# Side-chain replacements in a minibinder against ribonuclease VapC

Target, bacterial ribonuclease VapC: MTSRSLLSAPRRPSHSDDRLTPRAVNVLVHAHRRDAPDHPKHRKWLEATLGADSAYGVSDLVLSGFLRVVTHPRVFREPTPLESALAFVHEVRDRPNAVEIVPGPRHWEIFTRLCRECGVRGNLVPDAWLAALAVESGCEWVTTDRDFARFPGLRWGHPLQAGLRPS

Starting minibinder, 78 residues: MVKVELYEDLEEATYRFDMYDEDTGEEVIVRALYSDIFDTFFYVVDRDGGQMYASYFIYNDDDIVEEFLDYLLDDLFN

This is the structural model for those sequences.
Amino acid sequence: MTSRSLLSAPRRPSHSDDRLTPRAVNVLVHAHRRDAPDHPKHRKWLEATLGADSAYGVSDLVLSGFLRVVTHPRVFREPTPLESALAFVHEVRDRPNAVEIVPGPRHWEIFTRLCRECGVRGNLVPDAWLAALAVESGCEWVTTDRDFARFPGLRWGHPLQAGLRPS
Amino acid sequence: MVKVELYEDLEEATYRFDMYDEDTGEEVIVRALYSDIFDTFFYVVDRDGGQMYASYFIYNDDDIVEEFLDYLLDDLFN
Repeated sequence: MTSRSLLSAPRRPSHSDDRLTPRAVNVLVHAHRRDAPDHPKHRKWLEATLGADSAYGVSDLVLSGFLRVVTHPRVFREPTPLESALAFVHEVRDRPNAVEIVPGPRHWEIFTRLCRECGVRGNLVPDAWLAALAVESGCEWVTTDRDFARFPGLRWGHPLQAGLRPS
Repeated sequence: MVKVELYEDLEEATYRFDMYDEDTGEEVIVRALYSDIFDTFFYVVDRDGGQMYASYFIYNDDDIVEEFLDYLLDDLFN
């Protein structure tokens, strides 16, 4: 019933500062890069998530975004070598309690509903696509992106799937 | 008061902003990557000998670079 998520801010602010609600890719970068802001806090959160008995969601789309960022020769002064970035991705992706989040049978219907109900156009279309992944899977969508708050029925920062009512 | 030189690689969607504050003499270099999948600039600020990673979500698709630069000027120098 209770969904789990990768890349969340904690389900409760276990890191004590709710002003630090990073985007999904940002959470991975902060947990990976020692020179990222609040790296120790993000790394500790990641280790707790990976080591918990409960499941957490992982999106290959988000992981590919992470890989693009940390290995990019024009972003970091010292980009992460590819094999190190892949080792980190495998640490996150290949755990027994990791659950792959992909579009399922209801994703398209949810996605188009969100687009219709929220007047989604242009740059917001990819956000609706990602929001539909979270809605269909029941995972808490972890992001600092305020645009996800506009999607009714999306529980970002909140894993309650069963018994939840539309907003 | 802040001079900006922009270097773009449109094929890679990467950007470098060399920013110089004429009043203080401070130099700040921002290296960014734009993702149209996430509508986001992912970037690193090189300032005072340190690096800081951050991101900026784009709200207006008319000119993403103009929006991002306006944000950077306000965030880093105001």

The starting design laid its β-strands across target helices bearing Val25, Asn26, Leu61 and Val69. On one side was a basic target loop running from His72 to Arg77, and on the other were target Arg23, Asn123 and Asp127.

All structures were computed, and every binding outcome came from a prediction, not a measurement. Each round tested one binder replacement against the incumbent, the best design up to that point.

## The sheet face and adjoining loops

In round 1, the Ser55Gln replacement reduced predicted affinity for the target. Binder Ser55, on strand 5, had hydrogen-bonded to target Asn26, whereas the variant could not be placed reliably. Glutamine may have been too long to keep that bond.

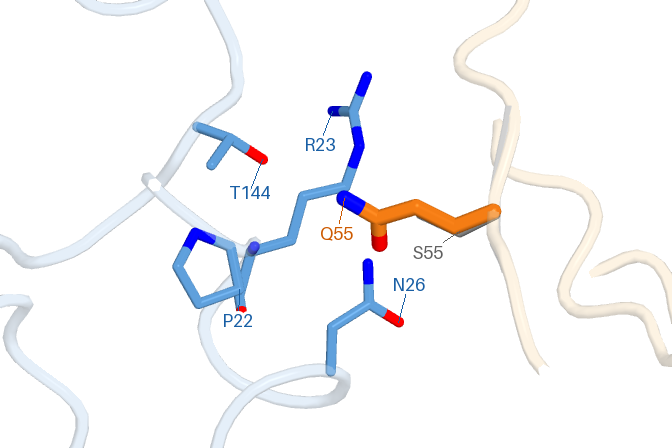
Ser55Gln near target Arg23 and Asn26, overlaid on the incumbent's pose, with the old side chain gray, the new one orange and target residues blue. Only one of the repeated predictions is pictured each time, with dashes for its possible hydrogen bonds; only those that persist from model to model count as bonds in the text.

When Leu33Phe was introduced in round 2, the modelled complex was far weaker. Binder Leu33, on strand 3, had nestled against target Arg68, Val69, His72 and Val75. No dependable binding mode emerged with phenylalanine, suggesting that this patch had room for a branched aliphatic group but not a rigid ring.

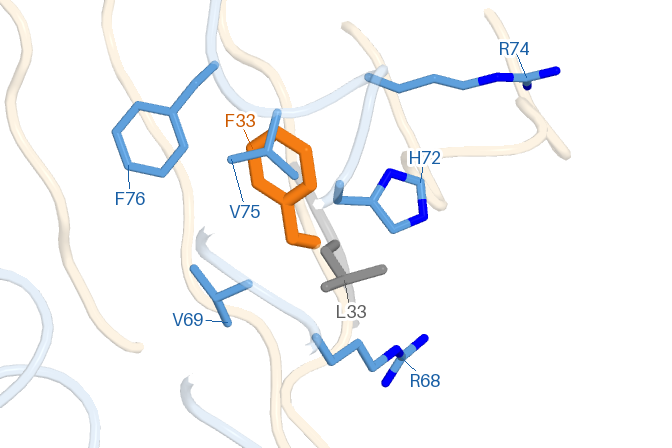
Leu33Phe, overlaid on the incumbent's pose, among target Arg68, Val69, His72 and Val75.

Computationally, the binder carrying Asn60Gln in round 3 bound less well than the incumbent. This loop asparagine had no persistent target partner, yet the variant's placement became uncertain. The contacts did not explain the loss.

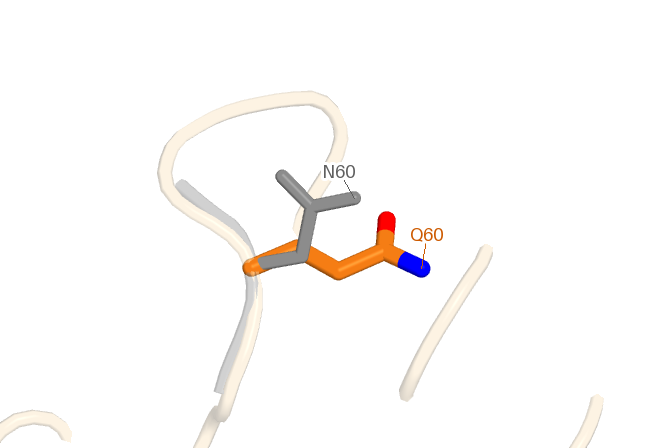
Asn60Gln, overlaid on the incumbent's pose, with no target residue close enough to draw.

The predicted effect of Phe57Asn on affinity, in round 4, was beneficial. On binder strand 5, phenylalanine had lain against target Arg23, Asp127 and Asp145, while asparagine only grazed target Pro22. The gain plausibly came from removing a bulky nonpolar ring from charged surroundings. This variant became the incumbent.

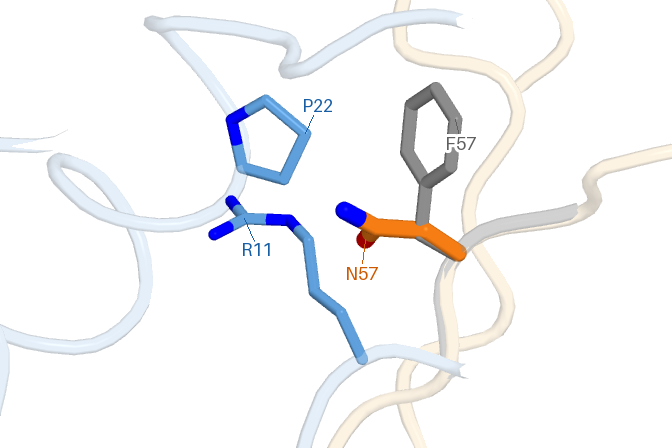
Phe57Asn near target Arg11 and Pro22, with the earlier binder overlaid on the new pose.

In round 5, Gly50Lys sharply reduced predicted affinity. Binder Gly50, in strand 5, had made no lasting target contact, and the lysine variant lacked a well-defined pose. Glycine permits backbone angles that other residues resist, so the cost may have arisen within the binder's fold.

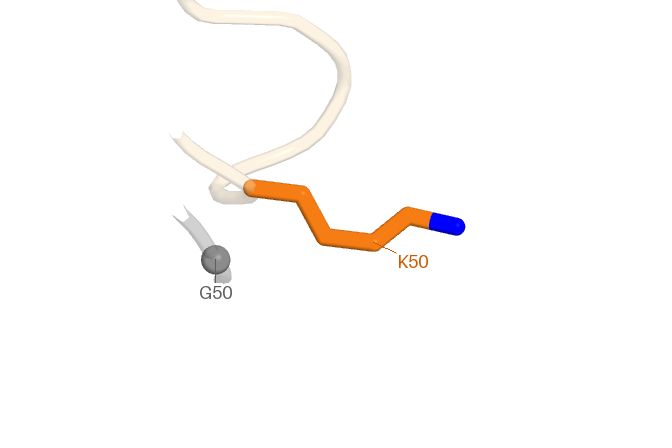
Gly50Lys, with no target residue within drawing distance.

With Ile37Met in round 6, the modelled complex was weaker. Both side chains reached from a binder loop to target Leu61, but the binder shifted, and its Arg31 lost a hydrogen bond to the backbone of target Val75. Compact, branched isoleucine may have seated the loop better than flexible methionine.

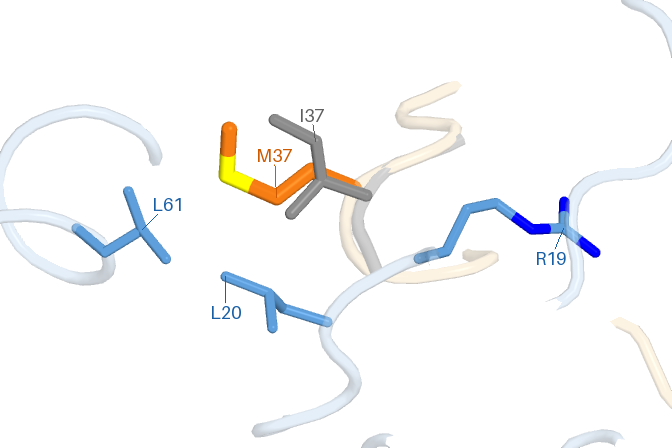
Ile37Met near target Arg19, Leu20 and Leu61, with the earlier binder overlaid on the new pose.

The binder carrying Asn57Tyr in round 7 was computed to bind less favorably than the incumbent. Where asparagine had brushed target Pro22, tyrosine leaned on target Arg23 and hydrogen-bonded to target Asp147. Despite these contacts, it joined phenylalanine in ranking below asparagine, which suggested that aromatic bulk suited this position poorly.

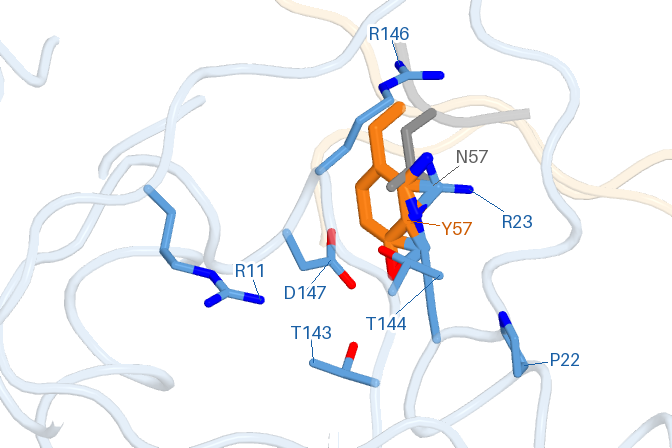
Asn57Tyr with target residues including Pro22, Arg23 and Asp147.

In round 8, the expected effect of Tyr34Glu on affinity was detrimental. The strand 3 tyrosine had only skimmed target Arg68, to which glutamate hydrogen-bonded through its own backbone. However, the binder moved, and its Arg31 lost the bond to target Val75 and drew away from target Arg77. The tyrosine may have helped position the strand.

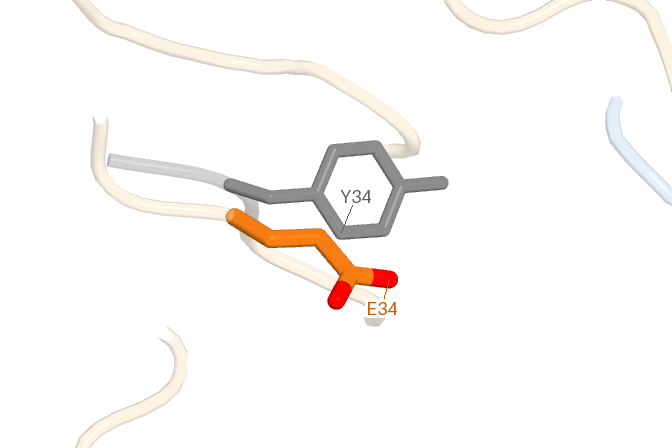
Tyr34Glu, shown with no target residue near enough to include.

## The basic loop and the Asn123 flank

In round 9, Arg31Tyr greatly reduced predicted affinity. Binder Arg31, on strand 3, had rested against target Arg74 and Val75 and hydrogen-bonded to the latter's backbone. Tyrosine yielded no trustworthy pose. Arginine's reach and hydrogen bonding apparently outweighed any repulsion from nearby target Arg77.

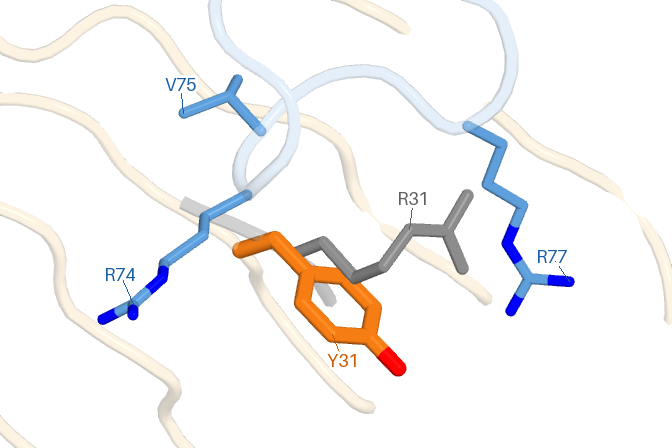
Arg31Tyr beside target Arg74, Val75 and Arg77.

When Asp39Asn was introduced in round 10, the modelled complex was far tighter. Binder Asp39, on strand 4, had no stable target contact in the incumbent, whereas asparagine settled against target Asn123 and hydrogen-bonded to its backbone. The amide offered a hydrogen-bond donor and removed a negative charge that had sat near target Asp127 in the starting design, and either change could have helped. The replacement was carried forward alongside Phe57Asn.

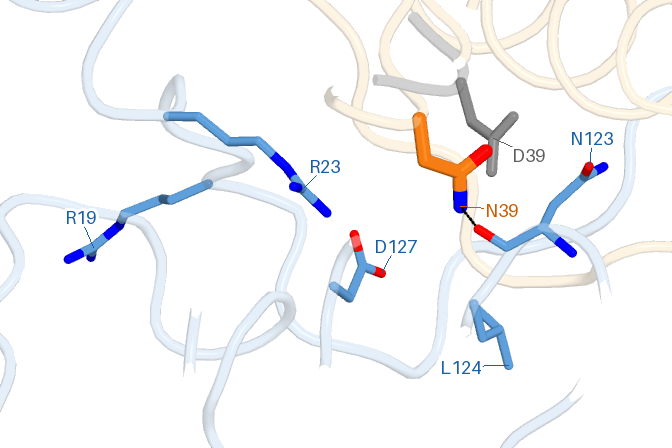
Asp39Asn near target Arg23, Asn123, Leu124 and Asp127.

Computationally, the Tyr59Lys variant of round 11 bound comparably to the incumbent and was not kept. The loop tyrosine had lightly touched target Leu124 and Arg150, while lysine formed salt bridges with target Asp145 and Asp147. The pose also changed, and binder Asp61 left target Asn123, possibly cancelling the benefit.

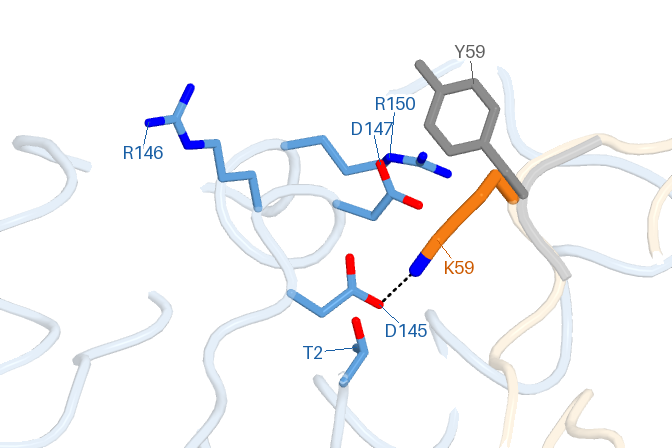
Tyr59Lys near target Asp145, Asp147 and Arg150.

The predicted effect of Glu12Arg on affinity, in round 12, was detrimental. Binder Glu12, in a loop, had hydrogen-bonded through its backbone to target Arg68. Arginine instead lay against the like-charged target Arg74, which lost its packing with binder Asp9. Repulsion was a likely cause, and a new contact between binder Asp74 and target Arg11 did not compensate.

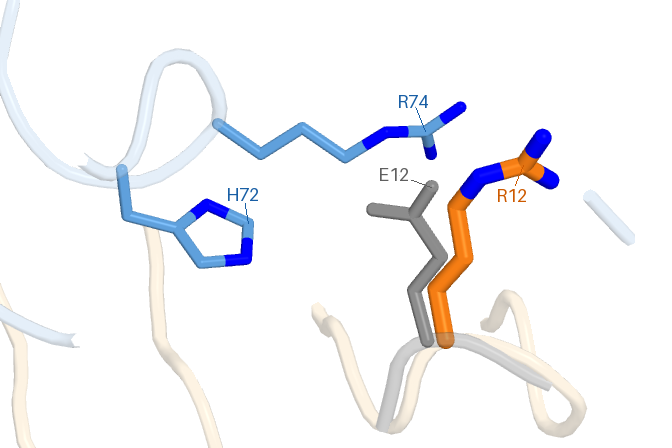
Glu12Arg beside target His72 and Arg74.

In round 13, Val44Thr enhanced predicted affinity. On binder strand 4, threonine preserved valine's packing against target Val75 and Phe76 and added a hydrogen bond to the Val75 backbone. Supplying a hydroxyl with little change of shape probably accounted for the gain. This variant became the incumbent.

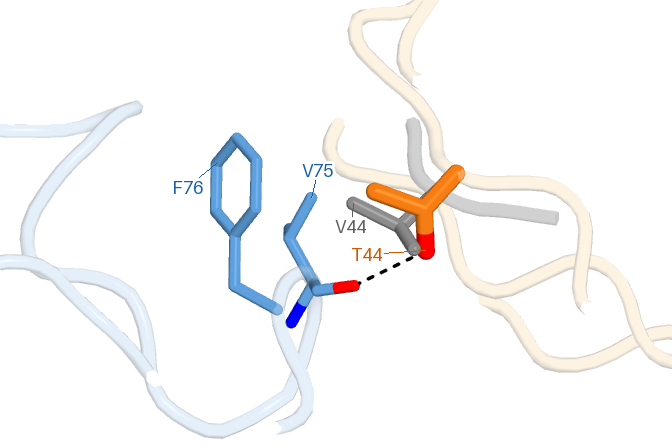
Val44Thr against target Val75 and Phe76.

## The binder helix and the interface rim

With Glu66Asp in round 14, the modelled complex was about as tight as before, and the incumbent stood. Neither acid at this helix position engaged the target consistently, which fitted the neutral result, although binder Asn57 gained a contact with target Asp145.

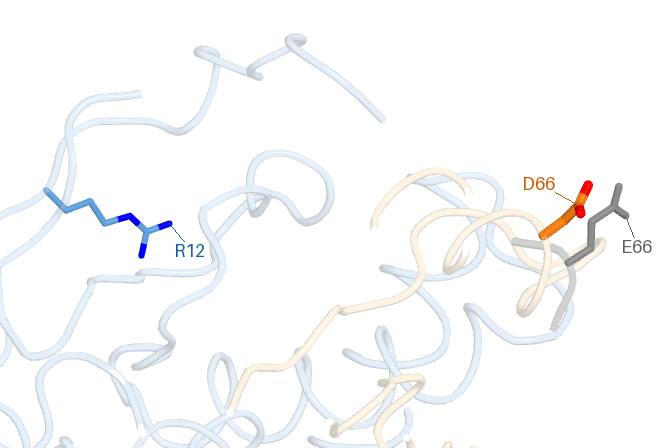
Glu66Asp with target Arg12.

The binder carrying Asp46Glu in round 15 was computed to bind much like the incumbent and was set aside. Both acids formed a salt bridge from strand 4 to target Arg77, so charge seemed to matter more than length. Glutamate added packing there, but binder Arg31 lost contact with target Arg74, and binder Asn57 lost a hydrogen bond to the backbone of target Thr21.

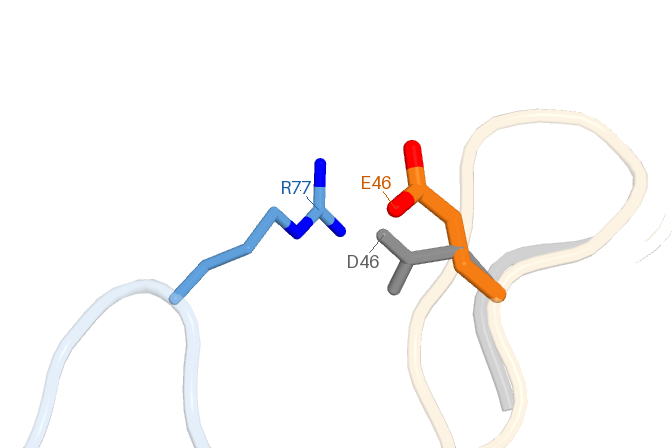
Asp46Glu beside target Arg77.

In round 16, no appreciable effect on affinity was predicted for Tyr56Met, which was not retained. The strand 5 tyrosine had no regular target partner, and methionine just reached target Leu20. Elsewhere, binder Thr40 gained a hydrogen bond to target Arg23, binder Tyr71 met target Leu20, and binder Arg31 moved away from target Arg77. Why these changes brought no gain was unclear.

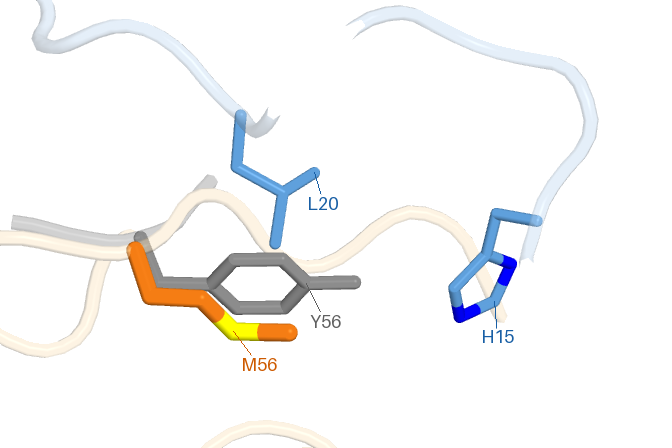
Tyr56Met near target His15 and Leu20.

In round 17, Asn57Asp was neutral with respect to predicted affinity, leaving the incumbent in place. Binder Asn57 by then lay along target Thr21, Pro22 and Arg23, hydrogen-bonding to the threonine's backbone and side chain. Aspartate traded these contacts for a salt bridge with target Arg23 while approaching the like-charged target Asp145, apparently an even exchange.

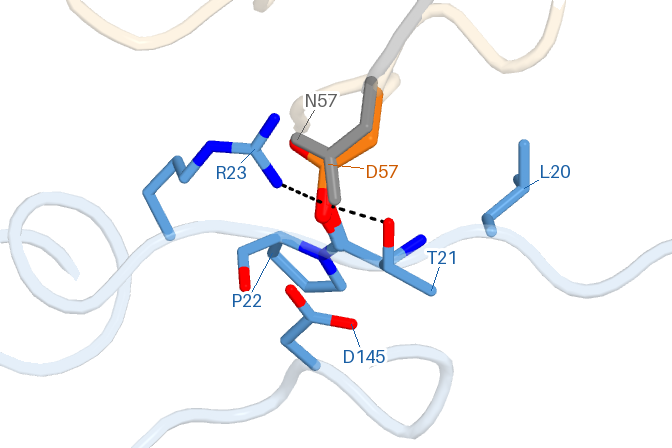
Asn57Asp among target Thr21, Pro22, Arg23 and Asp145.

## The whole interface

The best design combined Phe57Asn, Asp39Asn and Val44Thr, and was predicted to bind far better than the starting design.

Its sequence: MVKVELYEDLEEATYRFDMYDEDTGEEVIVRALYSDIFNTFFYTVDRDGGQMYASYNIYNDDDIVEEFLDYLLDDLFN

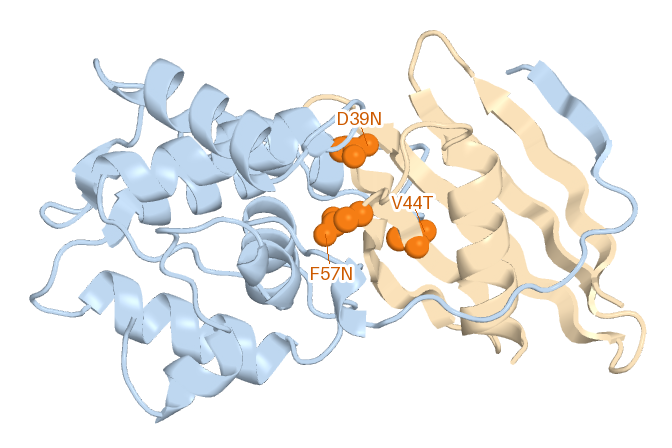
The final complex, with the target pale blue, the binder pale orange and side chains differing from the start as orange spheres.

The predictions favored a hydrophobic center, with binder Leu33, Ile37, Phe38 and Phe42 covering the patch around target Val25, Leu61 and Val69. Binder Tyr53 and Ser55 hydrogen-bonded to target Asn26. In the final model, binder strand 1 also paired with the target's N-terminal strand, and the binder helix met target Arg11 and Ser14, although no round probed those contacts directly.

Around this center, the models preferred compact polar binder residues that could bond to the target's backbone: asparagine at 39, threonine at 44 and asparagine at 57, where aspartate did about as well through a salt bridge. The target's basic loop was matched by binder Asp9, Glu12 and either acid at 46, together with Arg31, which fared far better than tyrosine despite its charge.

The predictions argued against aromatic rings at binder positions 31, 33 and 57, longer side chains at 37, 55 and 60, arginine at 12, glutamate at 34 and lysine in place of Gly50. Overall, they favored side chains that fitted the available space and met nearby polar groups, whereas extra contacts alone did not ensure a gain.